Engineer: The target is citrate lyase acyl carrier protein: MEIKRTASAGTMESSDIMITVKPSNNGIKIELKSDVEKQFGNQVKKIIKNTIEGMGVKNVYIRAQDRGALDYAIKARTRTALERASKGAEEIEK
The starting antibody Fv, numbered sequentially along each chain, is: VH: QVQLQESGPGLVKPSETLSLTCTVSGFSINSYDLHWVRQAPGKGLEWLGVIKVFGKTTYNTPFTSRLTISVDTSKNQFSLKLSSVTAADTAVYYCARDEEFYLAHWGQGTLVTVSS VL: EIVLTQSPDFQSVTPKEKVTITCRASQSVSDTLHWYQQKPDQSPKLLIKHASTLQSGIPSRFSGSGSGTDFTLTINSLEAEDAATYYCQQDFGDIETFGQGTKLEIK

The two are predicted to dock like this:
């Protein structure tokens, strides 16, 4: 899966995570701010990274702003943002 | 409403430090990357740098030794310091909020003149 | 550093005409290129984001196209209020850059 455009999924509301992705040529880069960063920051980042790798993405920049999302929400938002970003301009989802 | 407002002295002497503050409202300063951009009179826009939501700063190459961007979350403010200024640093200075890697919200700008 | 070169630098245009402004990047920026309008004594205003997406509140006579290195801003029936300077901007690299600007004036 190739990342072709900028896209996002999620919100910055409590218990959600905002995932914003853009194309990159420098491998996978994840920059995280999390309300639970001290205790779970590495776990949140690992879930994001595993989702990226599981979708076969080699190059992407991700800005993740976590407001205490559960693991299933982190996976879902990351997948949705990557799917949106893998589409051409003519296949824009709302 | 999202608002950004630059403030600081309009006149700075050469070799001194230019210091500006951007006061924000309508959003948490911790939730967005925050940028400084300037425009010399009659010239184009010049990106200065960003302070990212996770605290890291990135500065445009010519400014790496002179520029500091910082945030004061308790005051909902972020600031710019540019040391050792010359007449070439005379410009309108803008603060701006990053969205999805574009700048949709800008302050009104403040003119800083560097003159003896 | 990614250099953005706009063309033309200046154009005097007649109302109701179609205007095309180009931006060329020194290397691929994918779709991470944005267009801004700046009127005299005003802050820049976002017009087009991610190469082709119209910003909310911007008239539909503005459109953007391109990806990679070659981008176009189109004004499809110029109005008098469109007299301004237009900038492209990239945020693909760690160091962001603006094009040098294109000034449009009304004949």
């Amino acid at each position: 899966m190739e990342i072709k455009r900028t896209a996002s999924a999620g919100t910055m509301e409590s218990s959600d995570i905002m995932i914003t992705v853009k194309p990159s040529n420098n491998g996978i880069k994840i920059e995280l701010k999390s309300d639970v960063e001290k205790q779970f920051g590495n776990q949140v980042k690992k879930i994001i990274k595993n989702t990226i790798e599981g979708m076969g993405v080699k190059n992407v920049y991700i800005r993740a702003q976590d407001r205490g999302a559960l693991d299933y929400a982190i996976k879902a938002r990351t997948r949705t943002a990557l799917e949106r970003a893998s589409k051409g301009a003519e296949e824009i989802e709302k | 409403q999202v608002q950004l407002q630059e403030s600081g002295p309009g006149l700075v002497k050469p070799s001194e430090t230019l210091s500006l503050t951007c006061t924000v409202s309508g959003f948490s300063i911790n939730s967005y990357d925050l940028h400084w951009v300037r425009q010399a009179p009659g010239k184009g826009l010049e990106w200065l740098g960003v302070i990212k939501v996770f605290g890291k700063t990135t500065y445009n190459t010519p400014f790496t030794s002179r520029l500091t961007i910082s945030v004061d979350t308790s005051k909902n403010q972020f600031s710019l310091k540019l040391s050792s200024v010359t007449a070439a640093d005379t410009a309108v200075y803008y603060c701006a909020r990053d969205e999805e890697f574009y700048l949709a919200h800008w302050g009104q700008g403040t003119l800083v003149t560097v003159s003896s | 550093e990614i250099v953005l070169t706009q063309s033309p630098d200046f154009q005097s245009v007649t109302p109701k005409e179609k205007v095309t402004i180009t931006c060329r990047a020194s290397q691929s920026v994918s779709d991470t290129l944005h267009w801004y309008q700046q009127k005299p004594d005003q802050s820049p205003k976002l017009l087009i984001k991610h190469a082709s997406t119209l910003q909310s509140g911007i008239p539909s006579r503005f459109s953007g196209s391109g990806s990679g290195t070659d981008f176009t801003l189109t004004i499809n029936s110029l109005e008098a209020e469109d007299a301004a300077t237009y900038y492209c901007q990239q945020d693909f690299g760690d160091i962001e850059t603006f094009g040098q600007g294109t000034k449009l004036e009304i004949k």
How does it sit?

Analyst: Every structure and binding verdict here comes from prediction, not measurement. Heavy Asp33 and Asp98 form salt bridges with target Arg63, while heavy Phe101 lies across target Thr6, Thr20, Lys22, Tyr61 and Arg63. Light Asp31 meets target Arg5 and Thr6, and light Phe92 covers the target's Pro23–Asn25 loop.

Engineer: Is heavy p.Tyr32Ser + heavy p.Asp33Tyr + light p.Phe92Leu predicted to strengthen or weaken binding?

Analyst: Predicted to weaken it, so the start remains the baseline. No reliable pose emerges. Losing a salt bridge to target Arg63 may matter, but two aromatic side chains go too.

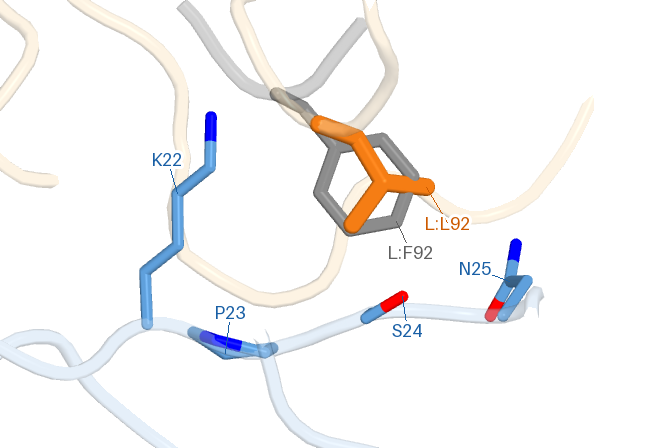
Light p.Phe92Leu beside target Lys22–Asn25, with the old side chain gray, the new orange and the target blue. These views use one predicted model apiece and draw its polar contacts as dashes; some don't hold up in repeat predictions, and the text doesn't count them.

Engineer: Which way does binding move with heavy p.Asn30Ser + heavy p.Gly55Glu + light p.Asp31Glu?

Analyst: Upward in the prediction, making this the baseline. Heavy Ser30 gains a backbone hydrogen bond with target Lys33, while heavy Glu55 finds no steady partner. Light Glu31 trades the bond to target Thr6 for an Arg5 salt bridge and a Lys4 backbone bond. No single change can take the credit.

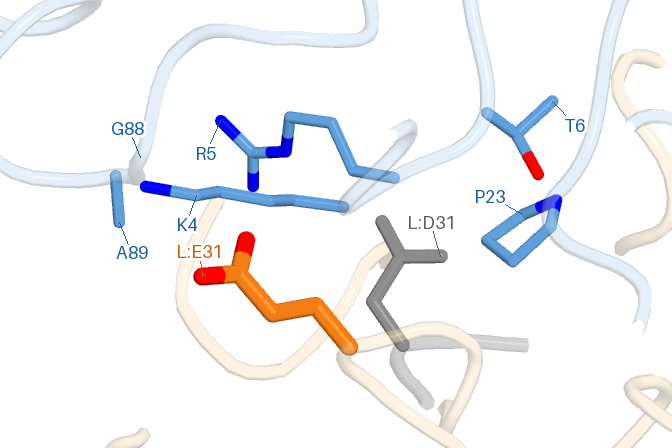
Light p.Asp31Glu beside target Lys4, Arg5 and Thr6.

Engineer: Does light p.Phe92His improve binding?

Analyst: No, it's predicted to be roughly neutral, and the baseline stays. Histidine keeps target Pro23 but loses Ser24 and Asn25, suggesting that a flat ring against the proline supplies much of what matters.

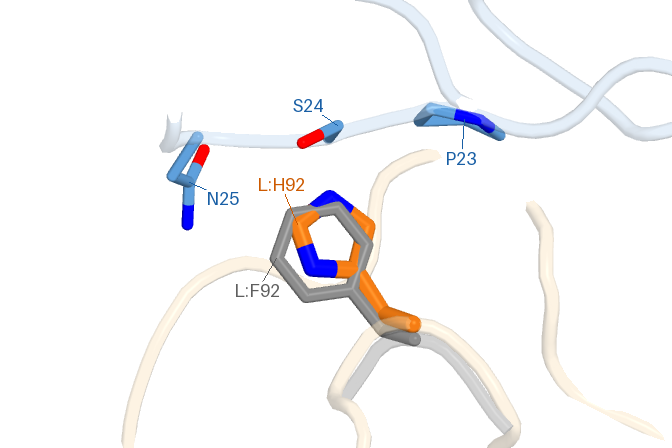
Light p.Phe92His beside target Pro23, Ser24 and Asn25.

Engineer: How does heavy p.Asp33Tyr + heavy p.Phe54Tyr alter the interaction?

Analyst: The modelled interaction is greatly diminished, with no dependable pose. In the baseline, heavy Asp33 pairs with target Arg63, and heavy Phe54 rests against that arginine and the Glu31–Lys33 strand. The lost charge or either tyrosine's fit could be responsible.

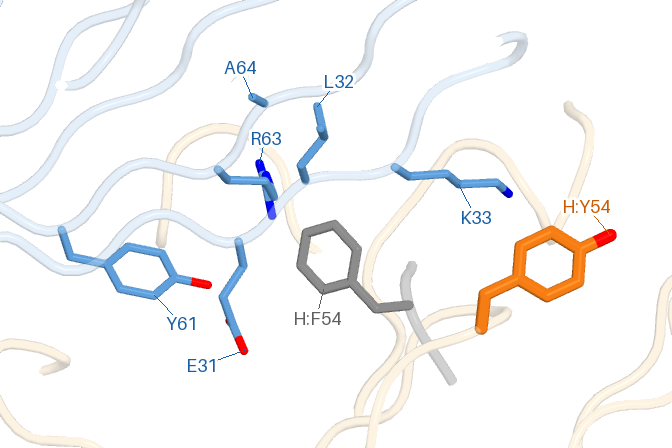
Heavy p.Phe54Tyr, overlaid on the earlier pose, near target Glu31–Lys33 and Arg63.

Engineer: With heavy p.Phe54Trp + light p.Asp91Ser, would binding get stronger?

Analyst: Yes, it's expected to, and both changes join the baseline. Heavy Trp54 touches target Glu31 and Arg63 but releases Leu32 and Lys33. Light Ser91 keeps the backbone hydrogen bond to target Lys22, which needs no acidic side chain, and light Phe92 adds another. Either change could drive the gain.

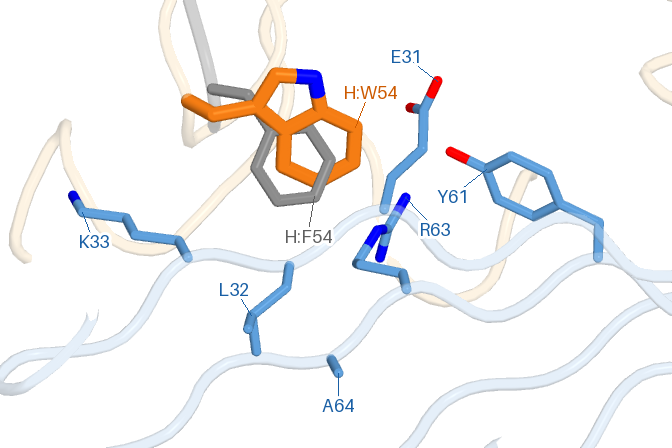
Heavy p.Phe54Trp near target Glu31–Lys33 and Arg63.

Engineer: Does binding survive light p.Phe92Leu intact?

Analyst: No, predicted binding weakens. Leucine retains target Lys22 and Pro23 but loses Ser24 and Asn25. Histidine loses those too without penalty, so ring shape may matter more than reach.

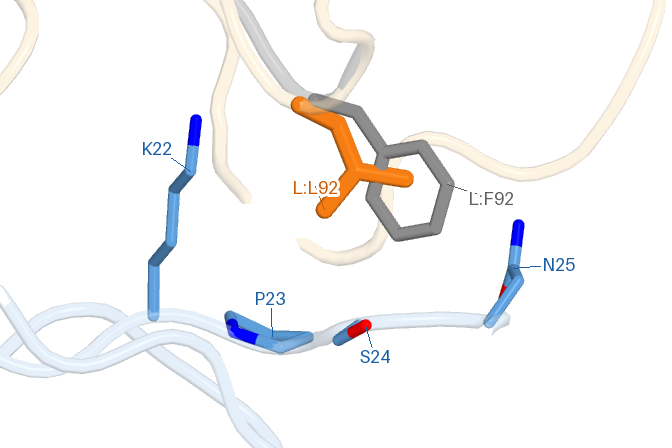
Light p.Phe92Leu beside target Lys22–Asn25.

Engineer: Should heavy p.Asp98Ser + heavy p.Glu100Asp + light p.Thr32Asn strengthen or weaken binding?

Analyst: It's predicted to weaken it. Heavy Ser98 loses the salt bridge to target Arg63, and heavy Glu99 and Phe101 also let go of that arginine. The shorter heavy Asp100 loses the hydrogen bond to target Ser8. Light Asn32 gains contacts with target Thr6 and Lys22, apparently too little to compensate.

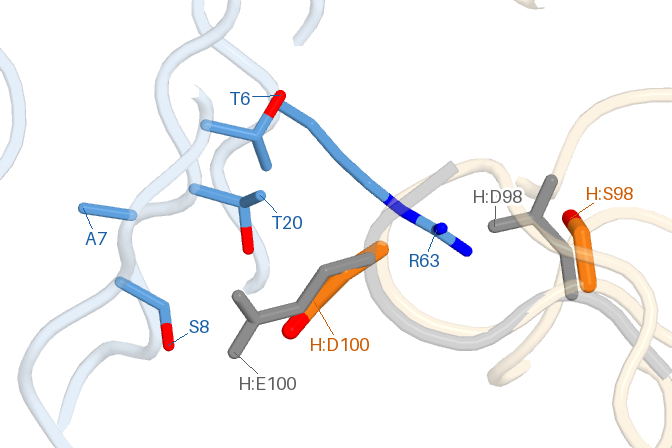
Heavy p.Glu100Asp + heavy p.Asp98Ser near target Ser8, Thr20 and Arg63.

Engineer: In which direction does light p.Glu31Asp take binding?

Analyst: Sharply upward in the prediction, so the starting aspartate returns to the baseline. It gives up the salt bridge to target Arg5 but nestles against Arg5 and Thr6, hydrogen bonding to the threonine's backbone and side chain. The shorter acid seems to fit this loop better, so the earlier mutant introducing glutamate probably benefits from its heavy-chain changes.

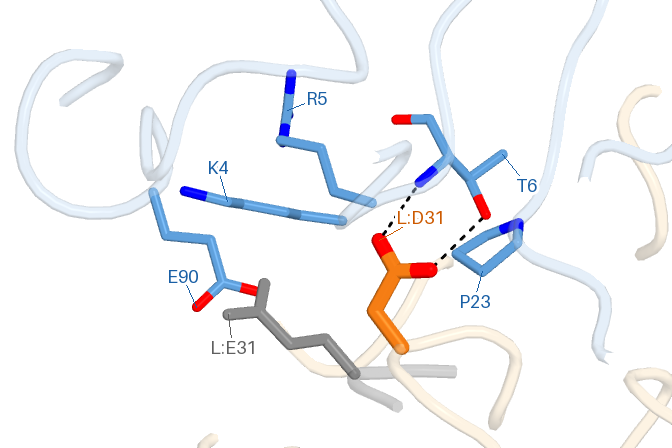
Light p.Glu31Asp beside target Lys4, Arg5 and Thr6.

Engineer: Does heavy p.Asp33His + heavy p.Glu55His + light p.Ser30Ile improve binding?

Analyst: No, computed binding is far worse. Heavy His33 hydrogen bonds to target Arg63, where aspartate forms salt bridges with both Arg63 and Lys33. Heavy Glu55 pairs with target Lys45 in this baseline, whereas histidine finds no lasting contact. Light Ile30 still touches target Pro23, so the lost charge pairs are the likelier cause.

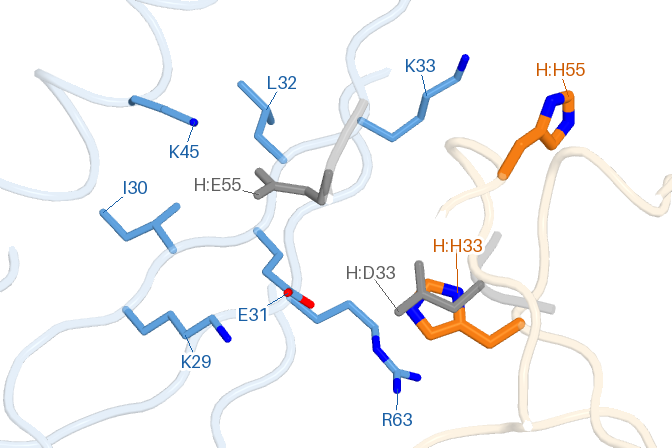
Heavy p.Asp33His + heavy p.Glu55His near target Lys33, Lys45 and Arg63.

Engineer: What does heavy p.Ser30Phe + heavy p.Asp98Glu + light p.Phe92Lys do to the interaction?

Analyst: It's predicted to diminish severely, and no trustworthy pose shows why. The mutant adds bulk near target Lys33, lengthens the acid serving Arg63, and replaces a ring with positive charge near Lys22. Any of these could hurt.

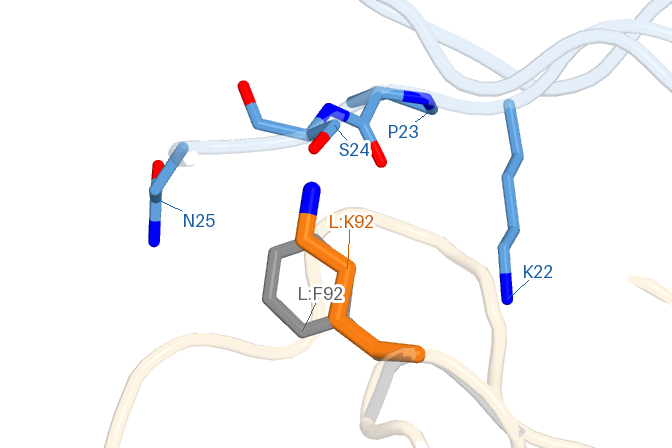
Light p.Phe92Lys, overlaid on the earlier pose, beside target Lys22–Asn25.

Engineer: If the binder carried heavy p.Lys52Trp + heavy p.Trp54Asp, would it bind more strongly?

Analyst: No, it's expected to bind far more weakly. In the baseline, heavy Lys52 touches target Glu31 and hydrogen bonds to Tyr61, while heavy Trp54 now leans on the target helix at Glu37 and Lys38. The mutant's placement is uncertain, but losing a positive charge and adding an acid near those glutamates plausibly costs it.

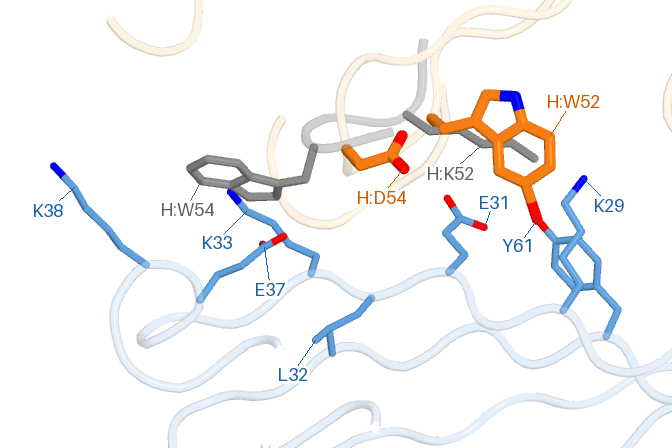
Heavy p.Lys52Trp + heavy p.Trp54Asp near target Glu31, Glu37, Lys38 and Tyr61.

Engineer: Does binding withstand heavy p.Ser31Asp + heavy p.Lys52Trp + heavy p.Glu55Gly?

Analyst: No, predicted binding falls steeply. Heavy Asp31 keeps the backbone bond to target Gln65 and adds Met12 contact and an Arg67 salt bridge. However, heavy Trp52 only grazes target Tyr61, and heavy Gly55 loses target Glu31 and Lys45. Those losses appear to dominate.

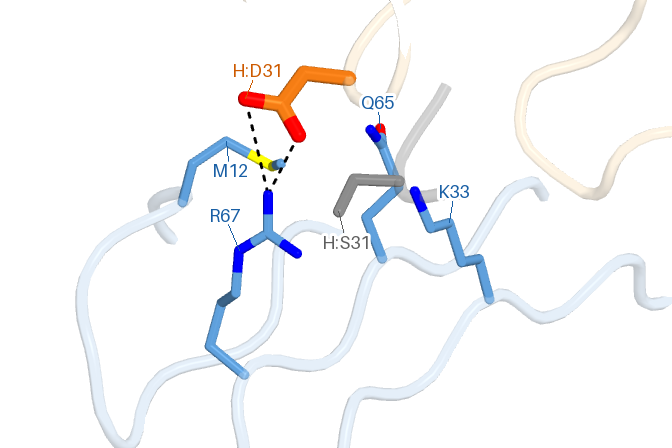
Heavy p.Ser31Asp near target Met12, Gln65 and Arg67.

Engineer: Is heavy p.Glu100Asn + heavy p.Phe101Tyr + light p.Ser91Lys predicted to strengthen or weaken binding?

Analyst: Predicted to weaken it greatly, leaving no credible pose. Heavy Asn100 may miss target Ser8, a hydroxyl may crowd the site heavy Phe101 fills, and light Lys91 may repel target Lys22. Their effects can't be separated.

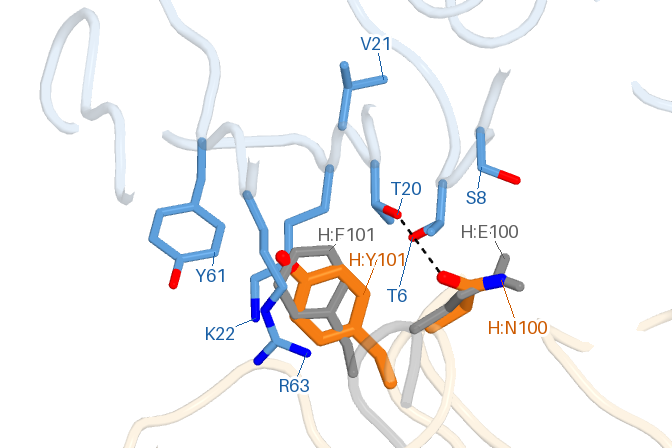
Heavy p.Phe101Tyr + heavy p.Glu100Asn near target Ser8, Thr20, Lys22 and Tyr61.

Engineer: Where does binding go with heavy p.Ser31Ile + heavy p.Asp98Trp + light p.Phe92Leu?

Analyst: Far downward in the model, with the pose unresolved. Tryptophan can't replace the salt bridge to target Arg63, and the leucine is unfavorable alone. Isoleucine's effect on the backbone bond to target Gln65 is unknown.

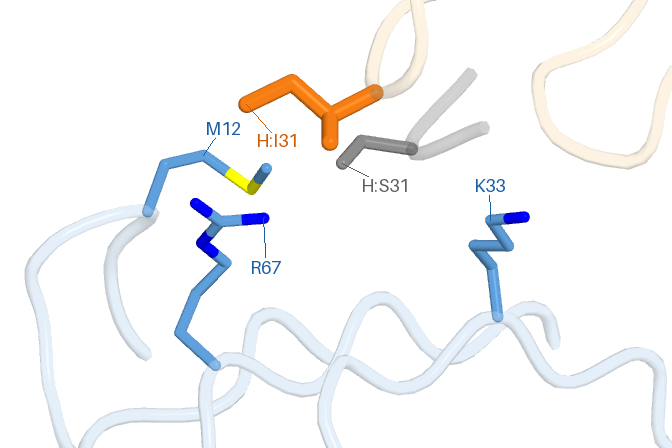
Heavy p.Ser31Ile near target Met12, Lys33 and Arg67.

Engineer: Does light p.Phe92Thr improve binding?

Analyst: No, it makes predicted binding far worse. The backbone bond to target Lys22 survives, but packing against Pro23 and Ser24 disappears, and heavy Phe101 loses target Thr6. Threonine seems too small to cover the loop.

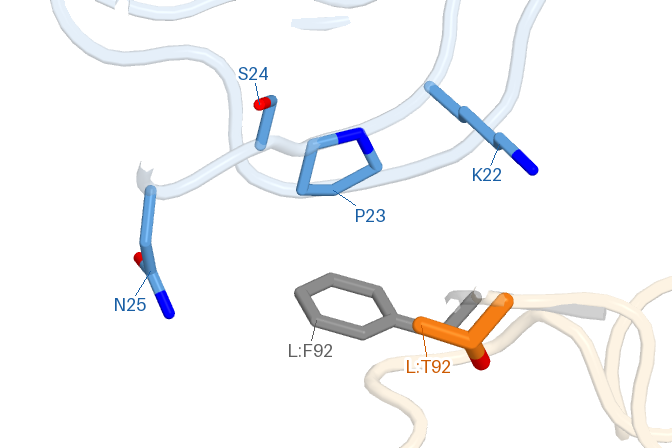
Light p.Phe92Thr beside target Lys22–Asn25.

Engineer: Which design comes out best?

Analyst: The one carrying heavy p.Asn30Ser + heavy p.Phe54Trp + heavy p.Gly55Glu + light p.Asp91Ser. It's predicted to bind far better than the start, with a confidently modelled interface: VH: QVQLQESGPGLVKPSETLSLTCTVSGFSISSYDLHWVRQAPGKGLEWLGVIKVWEKTTYNTPFTSRLTISVDTSKNQFSLKLSSVTAADTAVYYCARDEEFYLAHWGQGTLVTVSS VL: EIVLTQSPDFQSVTPKEKVTITCRASQSVSDTLHWYQQKPDQSPKLLIKHASTLQSGIPSRFSGSGSGTDFTLTINSLEAEDAATYYCQQSFGDIETFGQGTKLEIK

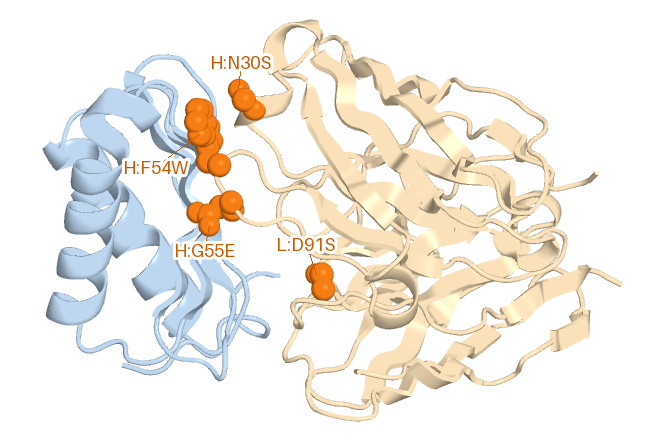
The final complex, target pale blue and binder pale orange, with side chains differing from the start as orange spheres.

Engineer: What does this target want from a binder?

Analyst: The predictions favor a short acid at light 31 for target Thr6, and an aromatic ring at light 92 over target Pro23. Single changes support both.

Combined changes suggest, less firmly, aspartates at heavy 33 and 98 around target Arg63, glutamates at heavy 55 and 100 for target Lys45 and Ser8, and lysine at heavy 52 for target Tyr61. They also favor heavy Phe101 across the target's strands, and heavy Trp54 together with light Ser91.

The predictions discourage removing those charges, lengthening light Asp31, or putting leucine or threonine at light 92. An added salt bridge may not repay the hydrogen bonds and packing it displaces.